# Reshaping a minibinder against the flagellar protein FlgN

An arginine stood on the helical surface of FlgN, beside a patch of leucines and phenylalanines, and our starting binder reached toward it with aspartates from both of its helices. This flagellar protein from Hyphomicrobiales was the target, and the sequence used here may be just one domain of it.

The target: MNDEVKRISQAIKSRDEAEMLLRRIGDSMVKLVQIFEKETKLVEAGQISRAAQLTQEKTDLAAMYLREIELLKSNAGFIGQTVPVLVDELRRAHQTFREILSHNLRVVATAQSVAEGIMRGASEEAARKSSPQGYGSNGKVAAPARGGRPVMVSRAS

The starting minibinder, 85 residues long: MDEDFEEIAERLGKLIVEFEELLKEYEDGDDDDEENRRRIEMLKQALDYVKALLKTVRKFMPIFDLIDDLYPKRKNKKKKDDDIF

A model of the two together, with the target as the first chain:
Amino acid sequence: MNDEVKRISQAIKSRDEAEMLLRRIGDSMVKLVQIFEKETKLVEAGQISRAAQLTQEKTDLAAMYLREIELLKSNAGFIGQTVPVLVDELRRAHQTFREILSHNLRVVATAQSVAEGIMRGASEEAARKSSPQGYGSNGKVAAPARGGRPVMVSRAS
Amino acid sequence: MDEDFEEIAERLGKLIVEFEELLKEYEDGDDDDEENRRRIEMLKQALDYVKALLKTVRKFMPIFDLIDDLYPKRKNKKKKDDDIF
């Protein structure tokens, strides 16, 4: 049997190996939580392009976590018999991780609404400039004292 | 609570479609307007982010399904696979 990481089906055959796998999974979850929190803050601040820069690291961590979970599944009988208390701890950590991911996704859905507002604000400005008279019949023009939402219309440039 | 993840992924997918449709309308507009171009570029970056996020969530969904299959106490929506935990 070739144990040089041949594949996902690398066997876990000792308590120490099972414990190390569960520790790696926990470590991967912690790293993912940290990047979710960083992403959430950037999205809430409207910094969509900077949040997008976290995507590669997040995807790499997810792939590592997936490989580790697949290895756990491939050895589930042995691990469940050998370290049942650690498995129960992992179950609880998994429930917490789901909540954190779910929260992150709701924040991202909110950020999509922010980005959509940016698009809508841009569309309204373009429509005002290119067309017409029907819109601004009240005499106020787009003066500098405009109180729009800063994130939606702010352009750093 | 697996349904929360699937619901969120569906909402992100709908958002992507809506962004793509809206972006297409902007791209069909005035190509020479520099402000329009900058807005298109900002929206493309946001769309790329939402797409990348959906890909990440969809990678996590199989992981959580696998973990749920490992913990048969999750019940009972379908067969318990009781093979390990």

Every structure and binding outcome here was computed, and none was measured. A script chose the edits, and each variant was built on the current lead and compared with it.

## L22→M

According to the structural model, L22→M left binding essentially unaffected. The leucine, in the binder's first helix, had rested against target M119, and methionine did the same, as one might expect of a similarly sized nonpolar side chain. The binder moved somewhat and lost a few contacts elsewhere, including the salt bridge from its D2 to that arginine, target R98. The starting design remained the current lead.

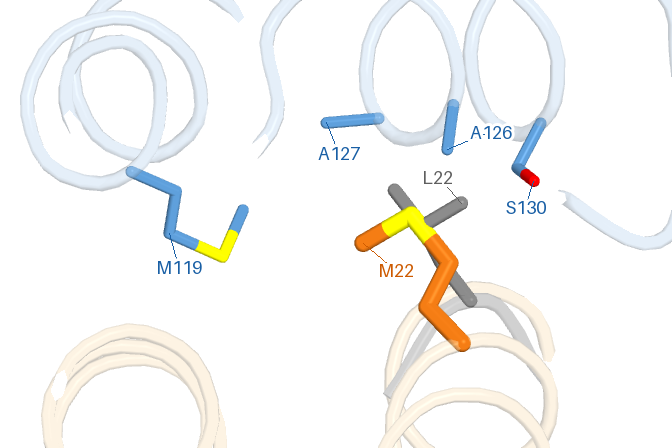
L22→M near target M119, A126 and A127, with the old side chain in gray, the new one in orange and target residues in blue. These views use one predicted model apiece and draw its polar contacts as dashes; the text follows the consensus of the predictions, so the two can differ.

## T56→V/K59→I

After T56→V/K59→I, the binder showed a large gain in predicted affinity. Both positions lay in the second helix. Threonine had touched target K58, while valine kept that contact and added target F36. Lysine had leaned on target T59, whereas isoleucine met target A62 and L66.

Trading a hydroxyl and a charge for hydrocarbon probably suited this nonpolar surface. But the binder also resettled, giving up some salt bridges while its first helix gained contacts with target R106, A109 and T110. We could not divide the credit between the edits, and both went into the current lead.

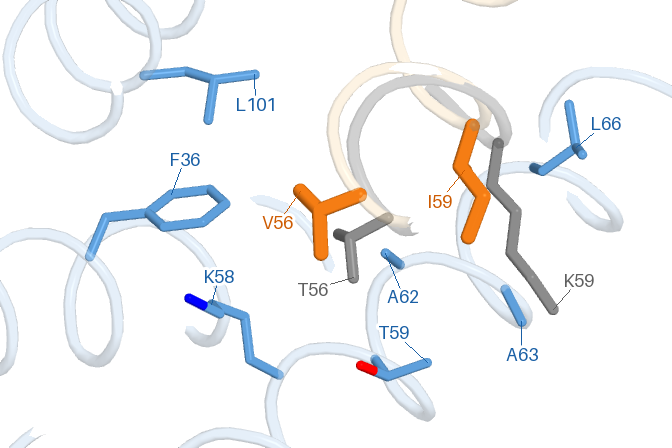
T56→V/K59→I among target F36, K58, T59, A62 and L66.

## R39→E/F64→L

The predicted verdict on R39→E/F64→L was a setback. In the second helix, binder R39 had only grazed target M152, and glutamate found no lasting partner. Binder F64 had nestled among target H94, F97, R98 and L101, of which leucine retained only R98 and L101.

The binder also adopted a different placement. Losing the aromatic ring was a plausible cause, although this variant could not separate that from the charge reversal. Neither edit was kept.

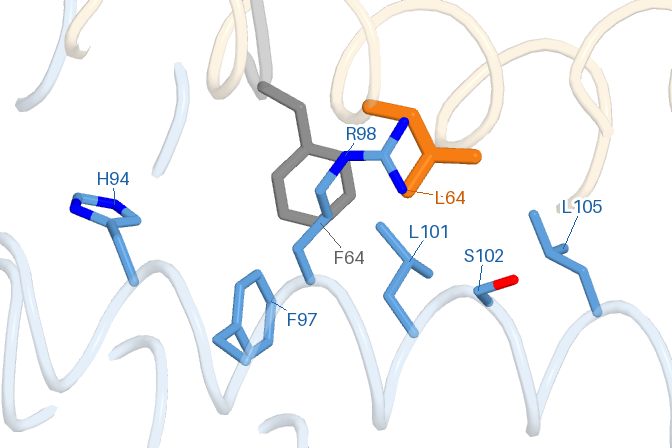
F64→L beside target H94, F97, R98 and L101.

## E18→S

In the model, E18→S increased binding to the target. This first-helix glutamate had pressed against target E116, placing two negative charges close together. Serine stayed in contact and formed hydrogen bonds to target E116 and R120, so the likely explanation was that a repulsion had given way to favorable polar contacts.

Further along, binder Y26 gained a hydrogen bond to the backbone of target S123. The serine was carried into the current lead.

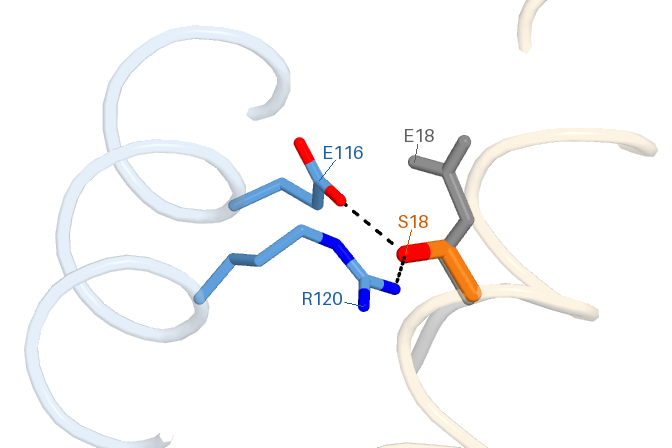
E18→S facing target E116 and R120.

## F60→A

With F60→A, the binder suffered a large loss in predicted affinity. This second-helix phenylalanine had sat in a pocket lined by target L32, F36, A62, Y65, F97 and L101. Alanine reached only F36, and the binder took up a different position on the target.

A methyl group cannot fill the space of a ring, and the result suggested that F60 had been anchoring the interface. The phenylalanine stayed.

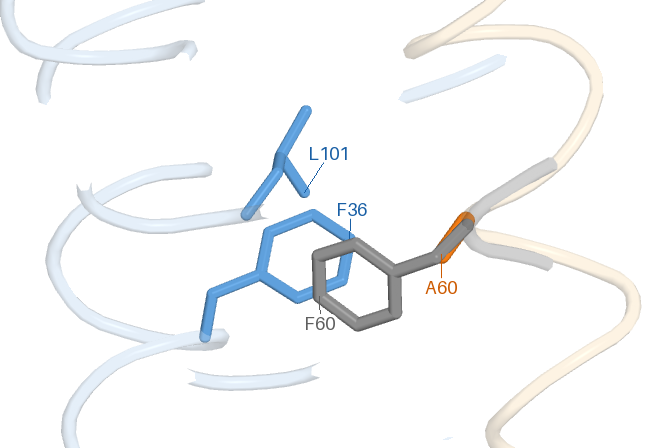
F60→A near target F36 and L101, with the old binder laid onto the new pose.

## F5→I/I8→R

For F5→I/I8→R, the computed result was a major setback. Near the start of the first helix, isoleucine at position 5 touched the same target residues as phenylalanine had: L101, S102 and L105. Arginine at position 8 likewise kept the contacts with target L105 and R106, but brought its positive charge close to that of R106.

The binder slid, and its D4 lost a salt bridge to R106. Repulsion may have been responsible, as may the smaller side chain at position 5. The pair was discarded.

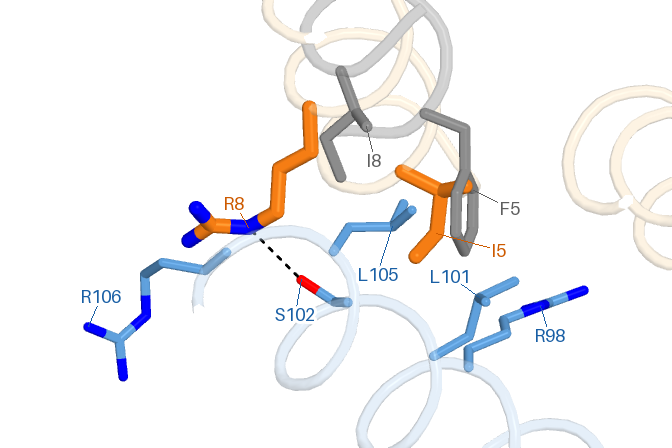
F5→I/I8→R alongside target L101, S102, L105 and R106.

## L70→F

According to the model, L70→F made little difference to binding. At the end of the second helix, leucine had contacted target L72 and A76, and the larger ring extended to target V87 as well. There was apparently room here, but extra contact did not bring a predicted benefit. The current lead kept its leucine.

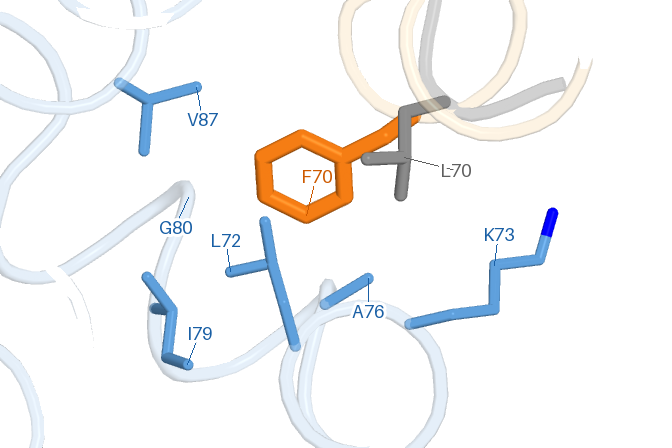
L70→F near target L72, A76 and V87.

## Y71→M

After Y71→M, predicted affinity stood level with the current lead. Tyrosine, in the loop after the second helix, had touched target V87 and R91 and hydrogen bonded to the backbone of V87. Methionine kept only the R91 contact, while binder L70 picked up V87. The hydrogen bond thus seemed dispensable, but the edit offered no advantage and was left behind.

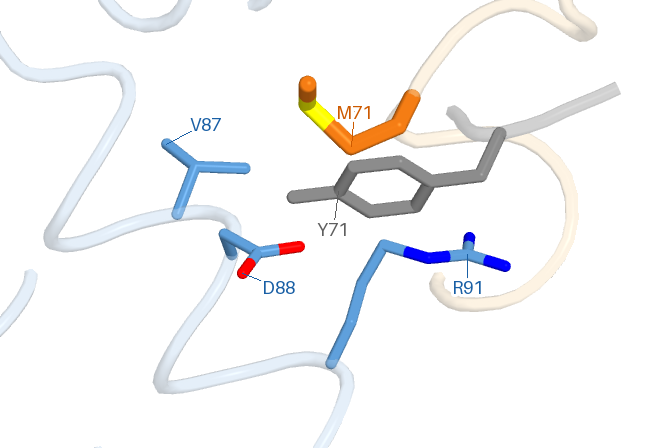
Y71→M beside target V87, D88 and R91.

## F5→D

The prediction for F5→D came out as a severe setback. The binder's phenylalanine had covered target L101, S102 and L105, whereas aspartate merely brushed target R98.

A short, charged side chain is a poor partner for leucines, and the nearby arginine evidently did not compensate. This single edit pointed to a need for nonpolar bulk at position 5, so F5 was retained.

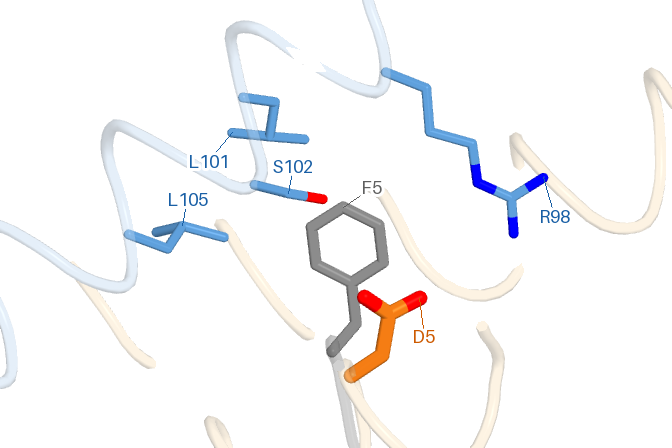
F5→D near target R98, L101, S102 and L105.

## F64→L

On its own, F64→L sharply decreased modelled binding. In the current lead, the ring had lain against target H94, R98 and L101. Leucine held only R98, and binder L70 also lost touch with target A76.

Being hydrophobic was apparently not enough here, and the reach and flat face of phenylalanine probably mattered. That made F64→L a likely contributor to the earlier setback with R39→E, though that variant had a different parent. We kept F64.

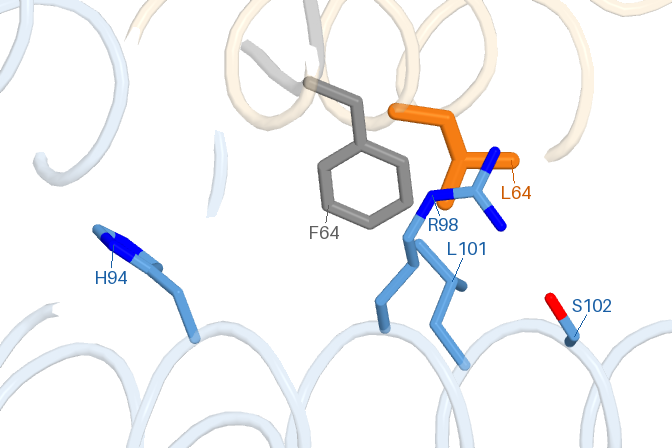
F64→L against target H94, R98 and L101.

## E25→F/V50→T

Following E25→F/V50→T, the binder showed a gain in predicted affinity. Late in the first helix, glutamate had hydrogen bonded to target S123, and phenylalanine instead lay across S123 and A126. In the second helix, valine had simply touched target Q112, while threonine hydrogen bonded to it.

Each change made chemical sense: small target side chains leave room for a ring, and a glutamine amide can pair with a hydroxyl. Contacts around target M119 also rearranged, and neither edit was tested alone. Both joined the current lead.

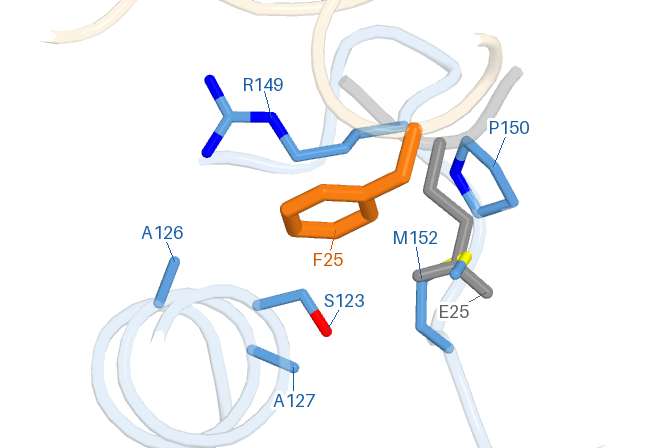
E25→F near target S123, A126 and A127.

## Y26→K/R39→Q

In computed terms, Y26→K/R39→Q was a neutral change. Binder Y26, in the first helix, had touched target S123 and hydrogen bonded to the backbone at M119 and S123. Lysine only skimmed S123 and A126. Binder R39 had rested on target M119, while glutamine made glancing contact with target A122 and S123.

Meanwhile, binder F19, M42 and A46 closed in on M119, which may have offset the losses. The current lead was unchanged.

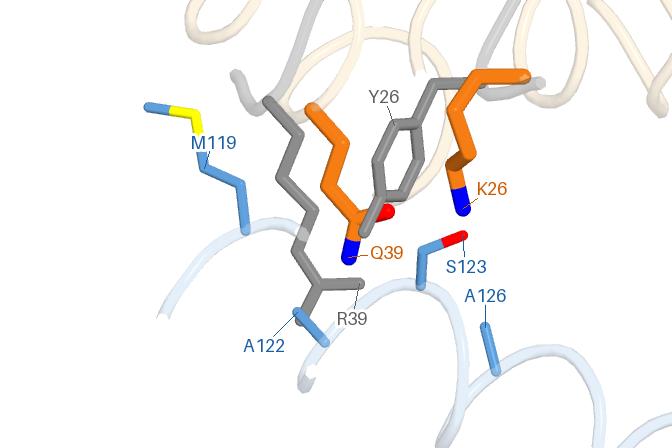
Y26→K/R39→Q around target M119, A122, S123 and A126.

## I8→Y/K75→D

The structural model had I8→Y/K75→D leaving binding about where it was. At binder position 8, isoleucine had touched target L105, and tyrosine spread onto R106 and A109 too. However, binder D4 lost its hydrogen bond to target S102 and its salt bridge to R106, perhaps cancelling any benefit.

Position 75, in the binder's trailing loop, had no persistent target contact with either charge. Neither edit was adopted.

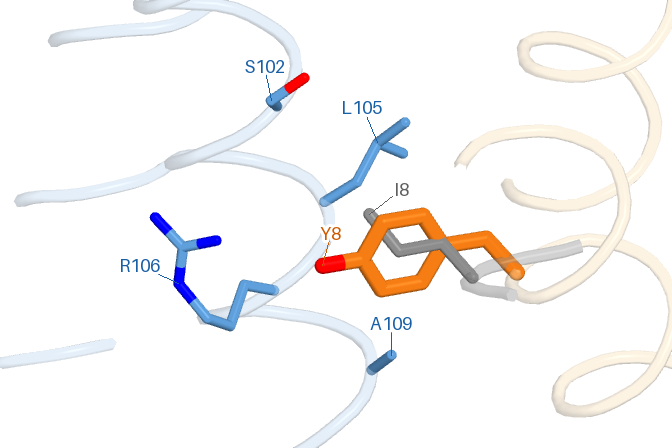
I8→Y beside target L105, R106 and A109.

## Y71→M/R74→V

With Y71→M/R74→V, expected affinity matched that of the current lead. Methionine touched target R91 just as tyrosine had, and neither arginine nor valine at binder position 74 engaged the target steadily. Binder F64 lost its contact with target F97, without an evident cost. The loop again seemed tolerant, and the current lead stood.

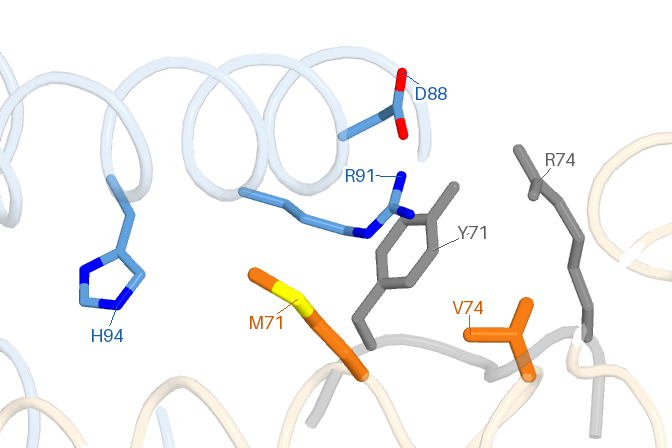
Y71→M/R74→V near target D88, R91 and H94.

## A46→S/Y71→M

Taken together, A46→S/Y71→M amounted to a neutral change in the prediction. The backbone of binder A46, in the second helix, had hydrogen bonded to target Q112, while serine only brushed Q112 and A115. At position 71, the contact with target R91 became faint. The contacts did not explain why these losses cost so little, and the edits were not carried forward.

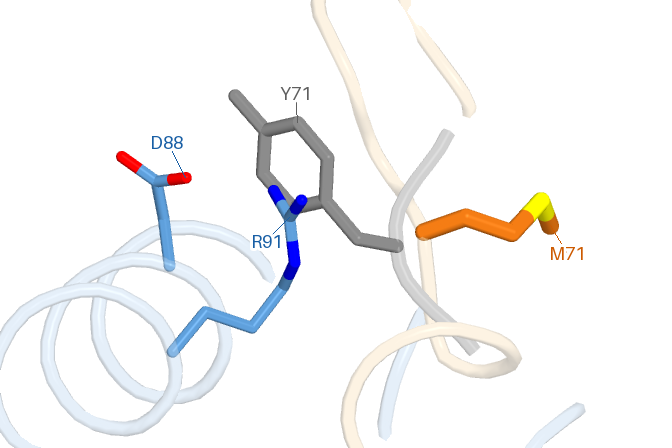
Y71→M near target D88 and R91.

## The final design

The best design overall came from the E25→F/V50→T variant, and carried E18→S/E25→F/V50→T/T56→V/K59→I relative to the start. It was predicted to bind far better than the starting design, with a confidently modelled interface.

Its sequence: MDEDFEEIAERLGKLIVSFEELLKFYEDGDDDDEENRRRIEMLKQALDYTKALLKVVRIFMPIFDLIDDLYPKRKNKKKKDDDIF

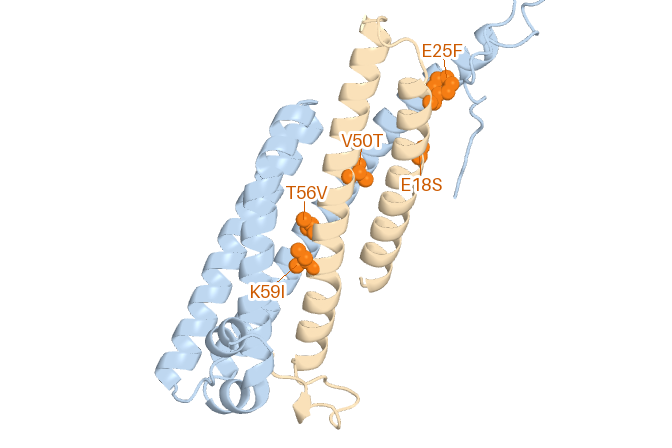
The whole final complex, with the target in pale blue, the binder in pale orange and the side chains that differ from the start as orange spheres.

## What FlgN asked of a binder

Above all, the predictions favored phenylalanines at binder positions 5, 60 and 64. F60 filled the pocket around target F36, Y65 and F97, F5 covered target L101 and L105, and F64 lay against target H94 and R98. Next to them, the favored pair at 56 and 59 was branched and nonpolar, facing target F36, A62 and L66.

Farther along, the models preferred a small, uncharged hydrogen-bonding residue at 18, opposite target E116 and R120. They also favored, as a pair, a ring at 25 over target A126 and a hydroxyl at 50 beside target Q112. Binder positions 22, 70 and 71 accepted the nonpolar substitutes tried, and edits in the loop brought no predicted gain.

The changes to avoid were shrinking those three anchoring phenylalanines, putting an acid at position 5, and placing like charges together, as at target E116 and possibly R106.